Designing a minibinder against a HicB-like antitoxin

The binder covers a patch of the target where a beta strand runs beside a helix. Nonpolar side chains lie along this patch, with acidic aspartates and glutamates among and around them. The target is a HicB-like antitoxin domain-containing protein from Paenibacillus.

Target sequence: MSYLVIYEGDRATSNVVAYIPALNMDIIGDTYEEAREIIQEILNHEISSLIDAGSLIPDDNASTETLLMGGTKFPVLYESNRDKNHYTAYIPGFRIRVESSSLEDVKRKARIVLQNEVTYRKNSNTKTPEEFVHIERISTAHIVISTSVPLRTLQIS

Starting binder: NRRRRSDRRDRRRDPRRDERREELRQEIKKLQKQLRQLRKEYKKAEGDPGSDPEDIEKLREELYKLIQELVELFRELREEDQ

This is the structural model for those sequences.
């Protein structure tokens, strides 16, 4: 099973939040590396527990794209509900959310809102957010290189 | 027709569901703080050559249990959102 994860830095504390949209699970780490280790472990436990219980494993409902505006790249995270009749776009850093009933429309709204915000900040000589943001896809398959904590959560696929 | 606007009771007039979701969020937040603190204790003990290996193993077991509790709460939260 494979899921998108967003890692977003907190301005006030320098901590990093890791969030899995499809499972509505989040954790906080002192660093990106810690958050990445913890969210991977939590994902492994959740999926293993669902398999053992014979429960439905949620499909990944998230996607990402990068919007280029004025030479700057801005990531956008999209989520859908199970019935695929409600979509949310999240623009990290700015912490902007927009909603629509279709993926095409929410992408259009996200582009407009992002363009307006970038233009507003440029005209007011205000910087765009510079917090840490990283989006990656993680799976229940063991990542040999990154695991250093011996939590005894074994590789179960 | 205004009937559709006034008939959205699941978002407007369901305080027990909203209260339960808030309770779950508060408990999750509590466990997240405990997890961060316990992980700091584990890292300190793991990096200290004078630490008792049995103490390190006990901390690891506590981390595992806390992760399991957190996963169960996230599952409950997803069920409340359905």
């Amino acid at each position: 099973m494979s899921y998108l994860v967003i890692y977003e830095g907190d301005r006030a504390t320098s901590n990093v939040v890791a969030y899995i949209p499809a499972l509505n699970m989040d954790i906080i780490g002192d660093t990106y590396e810690e958050a990445r280790e913890i969210i991977q472990e939590i994902l492994n436990h959740e999926i293993s527990s669902l398999i053992d219980a014979g429960s439905l494993i949620p499909d990944d409902n998230a996607s990402t794209e990068t919007l280029l505006m004025g030479g700057t790249k801005f990531p956008v995270l999209y989520e859908s509900n199970r019935d695929k009749n409600h979509y949310t776009a999240y623009i990290p850093g700015f912490r902007i959310r927009v909603e629509s009933s279709s993926l095409e429309d929410v992408k259009r709204k996200a582009r407009i809102v992002l363009q307006n915000e970038v233009t507003y900040r440029k005209n007011s000589n205000t910087k765009t957010p510079e917090e840490f943001v990283h989006i990656e896809r993680i799976s229940t398959a063991h990542i040999v290189i990154s695991t250093s904590v011996p939590l005894r959560t074994l590789q179960i696929s | 027709n205004r009937r559709r606007r006034s008939d959205r009771r699941d978002r407007r007039r369901d305080p027990r569901r909203d209260e339960r979701r808030e309770e779950l969020r508060q408990e999750i937040k509590k466990l997240q703080k405990q997890l961060r603190q316990l992980r700091k204790e584990y890292k300190k003990a793991e990096g200290d050559p004078g630490s008792d290996p049995e103490d390190i193993e006990k901390l690891r077991e506590e981390l595992y249990k806390l992760i399991q509790e957190l996963v169960e709460l996230f599952r409950e939260l997803r069920e409340e959102d359905q």

The binder has an arginine-rich N-terminal tail and two helices. At the start, its first helix lies near target Asp26, Ile28, Asp30, Glu37 and Ile38, and its second near target Met25, Glu41, Ile42, His45 and Glu46.

All structures and outcomes here come from computer prediction, and none is measured in an experiment. Every mutation is in the binder, and each variant is compared with its parent, the best design up to that point.

Q: What happens on changing isoleucine 67 to leucine and glutamine 82 to leucine?

A: Predicted binding is about the same, so the parent stays. In the second helix, Leu67 keeps the packing that Ile67 has with target Ile42 and His45, but lets go of target Glu41. The binder's last residue only grazes the target in either form. Leucine matches isoleucine in size and nonpolar character, which may explain the tolerance.

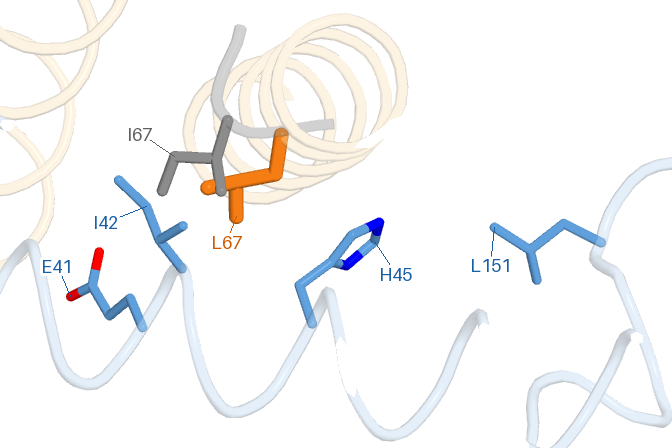
Isoleucine 67 to leucine beside target Glu41, Ile42 and His45, with the old side chain gray, the new one orange and the target's residues blue. Dashes in these pictures mark polar contacts in a single prediction; only those that persist from model to model count as bonds in the text.

Q: How does arginine 75 to alanine fare?

A: It is predicted to bind worse and is dropped. Arg75, in the second helix, forms a salt bridge with target Glu46, hydrogen bonds to target Ser49 and rests against target Leu50. Alanine holds none of these, and binder Arg78 also loses its bridge to target Glu46. Removing this charge pairing is a likely cause.

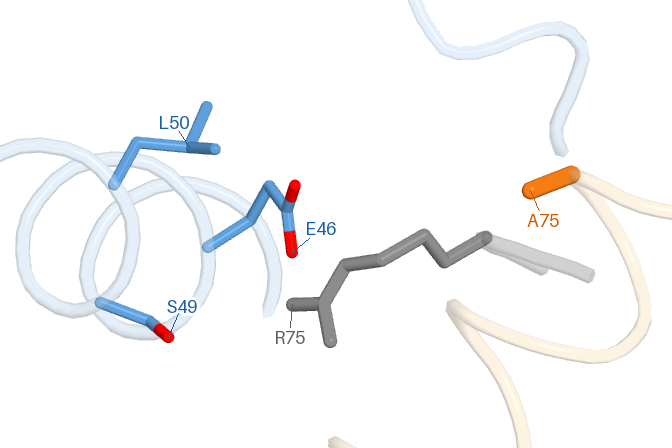
Arginine 75 to alanine, with target Glu46, Ser49 and Leu50.

Q: What about arginine 11 to alanine with arginine 39 to histidine?

A: Computed binding goes up, and this variant becomes the parent. Tail position 11 has no lasting hold on the target before or after. In the first helix, His39 trades the arginine's salt bridge to target Glu37 for packing against that residue, and still touches target Ile38. As the binder resettles, its Leu35 meets target Ile38 and its Lys40 pairs with target Glu34, while its Arg75 and Arg78 give up some contacts. The shorter histidine may let the helix seat better, but neither mutation is tested alone.

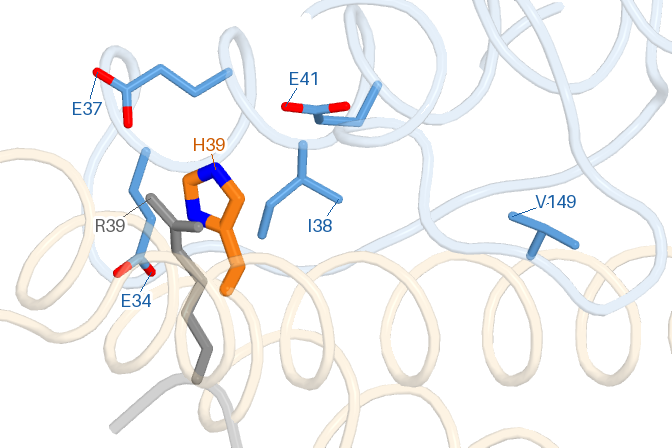
Arginine 39 to histidine, with target Glu34, Glu37, Ile38 and Glu41.

Q: What does arginine 36 to lysine do?

A: It brings a predicted gain and is carried forward into the new parent. Lys36, in the first helix, keeps the salt bridge to target Asp30 and the contact with target Gly29, and now leans on Asp30 in place of Ile28. Binder Gln32 also reaches target Ile27. The slimmer lysine may fit this turn of the target better while supplying the same charge.

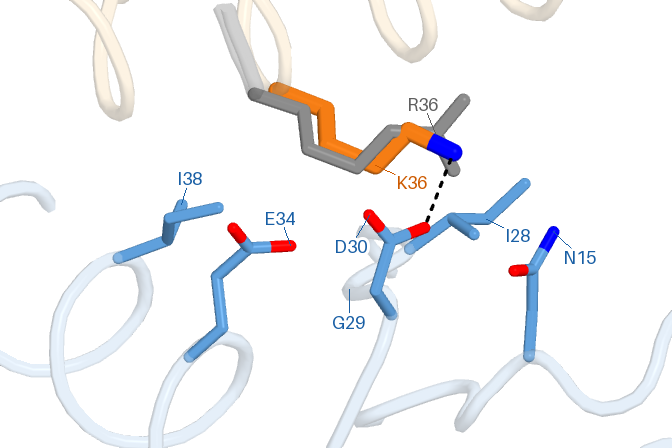
Arginine 36 to lysine, with target Ile28, Gly29 and Asp30.

Q: And lysine 36 to isoleucine?

A: Predicted binding is weaker, so Lys36 stays. Isoleucine touches target Ile28 but loses target Gly29 and the salt bridge to Asp30. Binder Lys40 also loses its bridge to target Glu34. Nonpolar contact seems a poor substitute for a positive charge beside these acids.

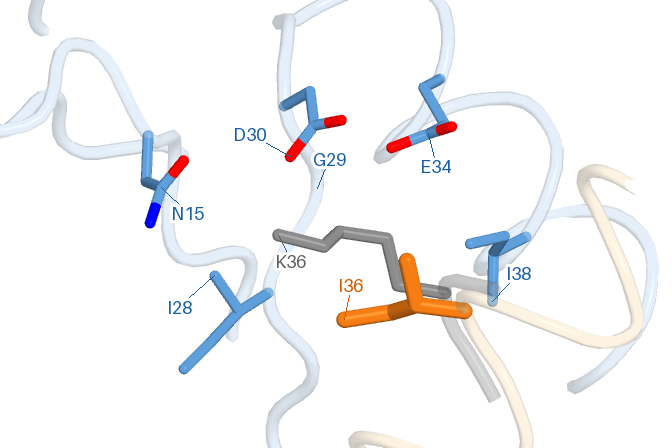
Lysine 36 to isoleucine, with target Ile28, Gly29, Asp30 and Glu34.

Q: What follows from glutamine 32 to leucine with tyrosine 64 to leucine?

A: The pair is predicted to be harmful and is set aside. Gln32, in the first helix, hydrogen bonds to target Asp26, including its backbone. Leucine's side chain cannot do this and touches only target Ile27. In the second helix, Leu64 keeps target His45 but lacks the tyrosine's reach to target Ile143. Either loss could be responsible.

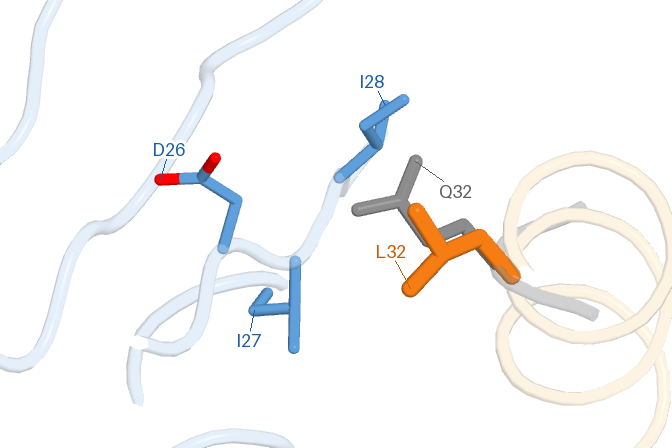
Glutamine 32 to leucine, with target Asp26, Ile27 and Ile28.

Q: How do glutamate 61 to methionine and glutamine 68 to tyrosine compare with the parent?

A: Computed binding holds level, and neither is kept. Both sit in the second helix. Met61 brushes target Ile145 and Ser148, where the glutamate has no firm contact, and Tyr68 gives up the glutamine's contact with target His45. That contact appears dispensable, unless the two changes offset each other.

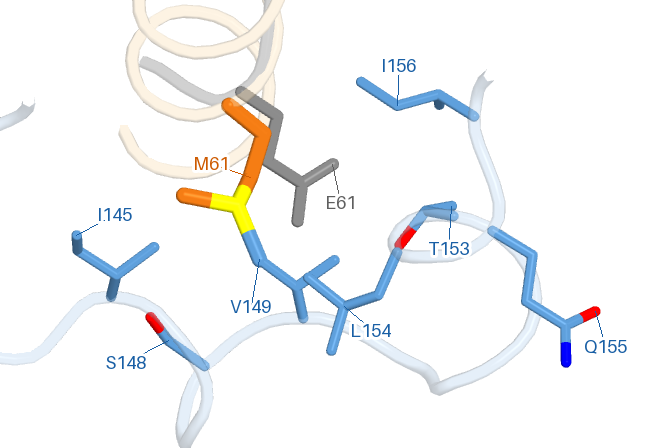
Glutamate 61 to methionine, with target Ile145, Ser148 and Val149.

Q: What is the effect of lysine 58 to tryptophan with leucine 63 to lysine?

A: There is little predicted change, and the parent stands. In the second helix, position 58 stays clear of the target, while Lys63 replaces the leucine's packing against target Glu41 with a salt bridge. Binder Tyr64 slips off target His45, and binder Gln68 hydrogen bonds to it. Such trades may cancel the benefit of a new charge pair.

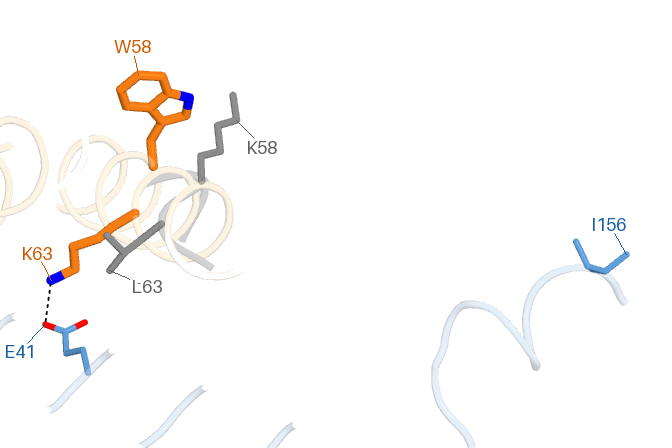
Leucine 63 to lysine and lysine 58 to tryptophan, with target Glu41 and Ile156.

Q: What comes of arginine 8 to isoleucine?

A: It is predicted to be harmless, with no gain to carry forward. Neither side chain at this tail position engages the target, which probably explains the indifference.

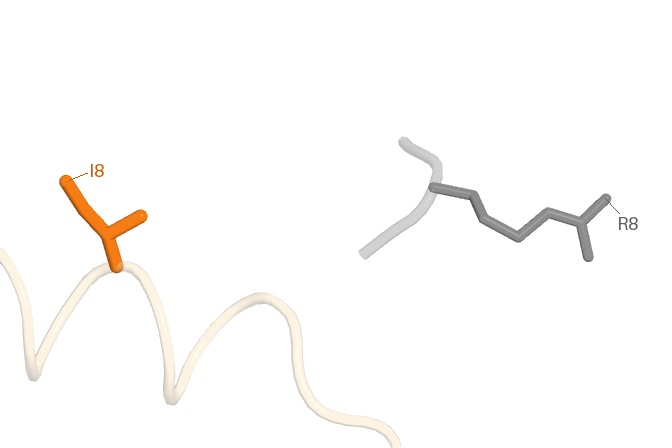
Arginine 8 to isoleucine, with the old binder laid onto the new pose and no target residue near enough to draw.

Q: What about glutamine 32 to tyrosine with isoleucine 67 to valine?

A: The variant is predicted to bind far worse and is discarded. Tyr32 gains target Ile38 and a hydrogen bond to the backbone of target Ile28, but loses the bonds to target Asp26. The smaller Val67 keeps target Ile42 and swaps Glu41 for His45. Binder Leu35 and Lys36 lose packing too. The bulky ring may unseat the first helix, though the valine could share the blame.

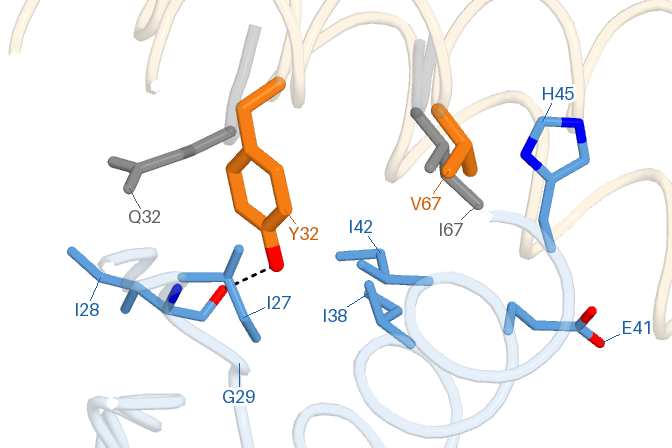
Glutamine 32 to tyrosine and isoleucine 67 to valine, with target Ile27, Ile28, Ile38, Glu41, Ile42 and His45.

Q: How does arginine 5 to tyrosine fare?

A: Predicted binding hardly moves, so the parent is unchanged. Arg5, in the tail, has no settled partner, whereas Tyr5 lies against target Tyr19, Leu77 and Tyr90 and hydrogen bonds to target Glu8, Glu79 and Tyr90. The contacts do not explain why this brings no gain.

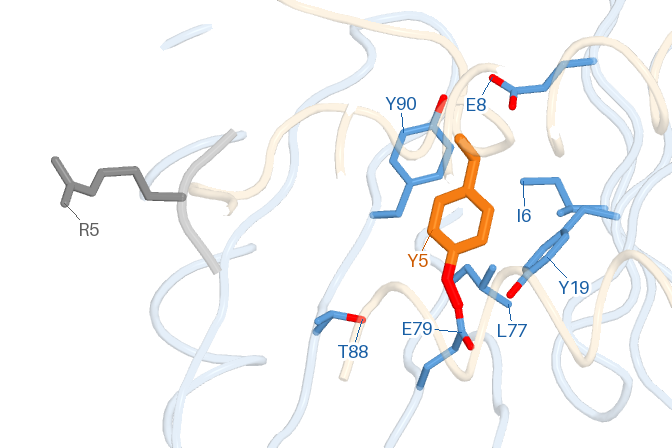
Arginine 5 to tyrosine near target Glu8, Tyr19, Leu77, Glu79 and Tyr90, with the old binder laid onto the new pose.

Q: What happens with leucine 35 to lysine and glutamate 57 to aspartate?

A: The result is a large predicted loss, and the pair is rejected. The variant cannot be placed reliably on the target, so its contacts are unknown. In the parent, Leu35 of the first helix sits against target Ile38, while Glu57 of the second has no regular partner on the target. A charge pushed into a nonpolar spot is the likelier cause, though it is not tested alone.

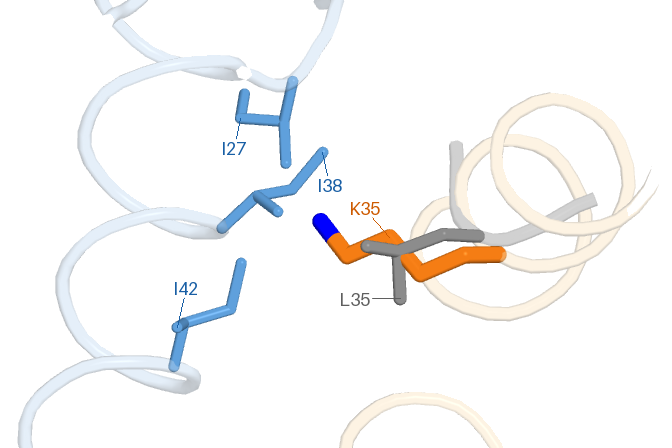
Leucine 35 to lysine near target Ile27, Ile38 and Ile42, with the variant laid onto the parent's pose.

Q: What do lysine 58 to arginine and glutamine 68 to glutamate do?

A: They leave computed binding much as it is and are not adopted. Position 58 again stays off the target. Glu68 keeps the glutamine's contact with target His45 and adds a hydrogen bond to it. Together with the tyrosine variant, this suggests that position 68 is permissive.

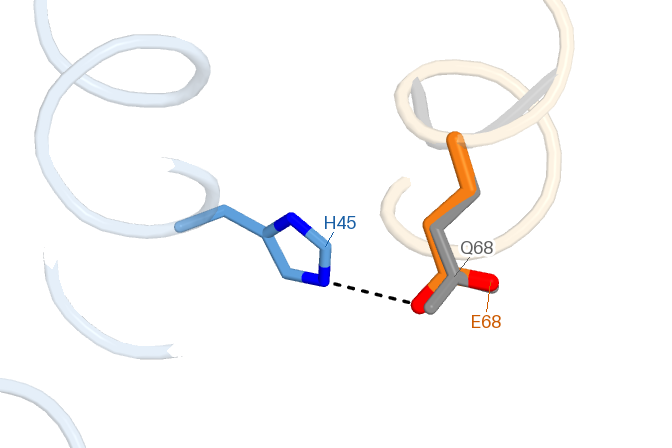
Glutamine 68 to glutamate, with target His45.

Q: And lysine 40 to asparagine?

A: Computed binding goes down, so Lys40 stays. From the first helix, the lysine forms salt bridges with target Asp30 and Glu34. The shorter, neutral asparagine manages only a hydrogen bond to Glu34. This acidic spot appears to favor both reach and positive charge.

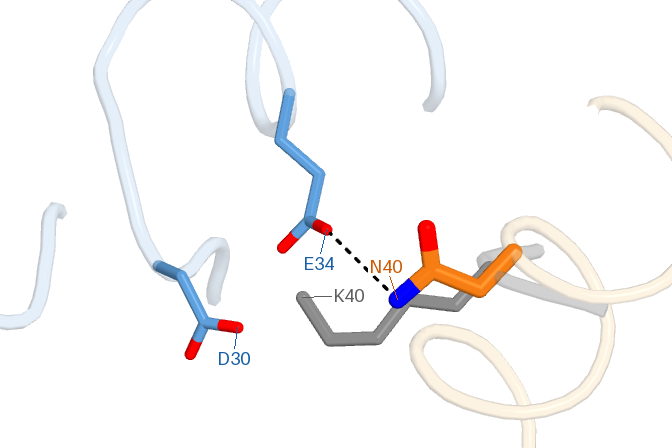
Lysine 40 to asparagine, with target Asp30 and Glu34.

Q: What follows from lysine 36 to isoleucine with glutamate 61 to glutamine?

A: Predicted binding is weaker, and the parent is retained. Ile36 again exchanges the salt bridge to target Asp30 for contact with target Ile28, while Gln61 just skims target Ile145 and Ser146. Since Ile36 alone is also a predicted loss, it probably accounts for this one.

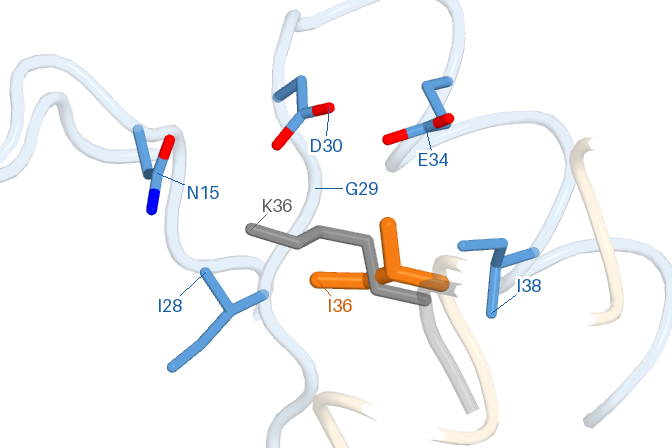
Lysine 36 to isoleucine, with target Ile28, Gly29 and Asp30.

Q: How do valine 71 to tyrosine and phenylalanine 74 to leucine fare?

A: Together they are predicted to be very harmful, and neither is kept. Both second-helix positions still touch target Met25, but Leu74 lacks the phenylalanine's contact with target Asp26. The binder moves, its Gln32 loses a hydrogen bond to target Asp26, and its Tyr64 and Ile67 lose some packing. Enlarging one side chain while shrinking the other may spoil the fit around Met25, and their separate effects are unknown.

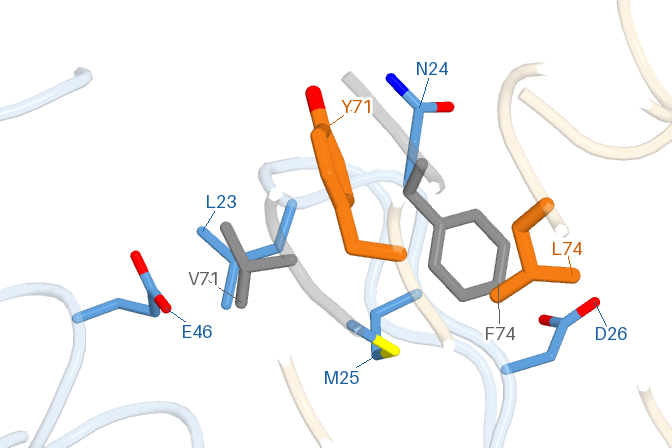
Valine 71 to tyrosine and phenylalanine 74 to leucine, with target Asn24, Met25 and Asp26.

Q: What is the effect of arginine 4 to phenylalanine?

A: No clear change is predicted, and the parent stands. Arg4 has no fixed contact, while Phe4 nestles among target Ile6, Glu8, Val17, Tyr19 and Tyr90. As with Tyr5, an aromatic ring draws the tail onto the target without a predicted benefit, perhaps because the helices dominate the interface.

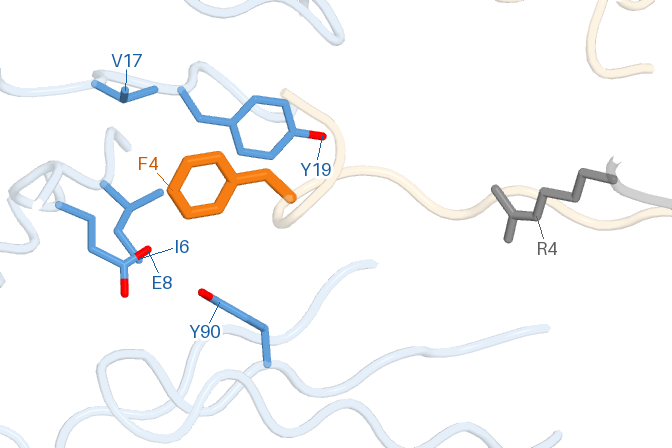
Arginine 4 to phenylalanine near target Ile6, Glu8, Val17, Tyr19 and Tyr90, with the old binder laid onto the new pose.

Q: What comes of asparagine 1 to glycine?

A: It is predicted to be harmless and is not taken up. The tip of the tail has no persistent contact with the target in either form.

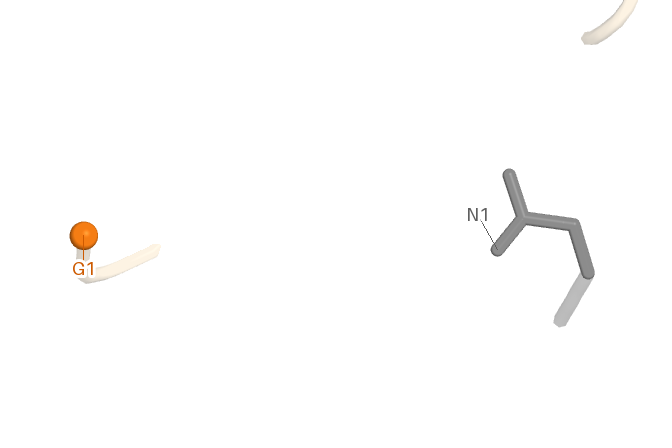
Asparagine 1 to glycine, with the old binder laid onto the new pose and no target residue near enough to draw.

The best design overall carries arginine 11 to alanine, arginine 36 to lysine and arginine 39 to histidine. It is predicted to bind far better than the start, with a confidently modelled interface.

Final binder: NRRRRSDRRDARRDPRRDERREELRQEIKKLQKQLKQLHKEYKKAEGDPGSDPEDIEKLREELYKLIQELVELFRELREEDQ

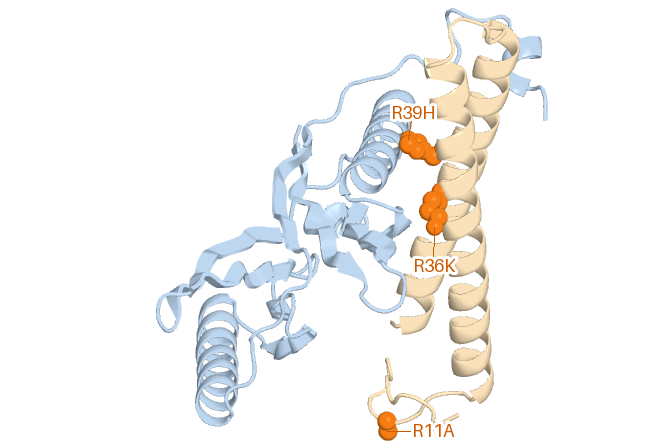
The whole final complex, with the target pale blue, the binder pale orange and the side chains that differ from the start as orange spheres.

For this target, the predictions favor long, positive side chains at binder positions 36 and 40, facing target Asp30 and Glu34, with lysine ahead of arginine at 36. They also favor designs with Gln32 hydrogen bonding to target Asp26, and with Leu35 and His39 against target Ile38. On the second helix, they favor close nonpolar packing: binder Tyr64 against target His45 and Ile143, Ile67 (or leucine) against target Ile42, and Leu70, Val71 and Phe74 around target Met25. The evidence for positions 32, 35, 39, 64, 67, 71 and 74 comes only from paired mutations, and position 70 is untested. Binder Arg75 matters in the starting design, though it is not among the final design's lasting contacts.

The predictions argue against removing the charge at 36 or 40 and, less certainly, against putting a charge at 35, replacing Gln32 or reshaping the side chains around target Met25. Extra contacts from the tail, or from positions 61, 63 and 68, bring no predicted gain in the variants tried.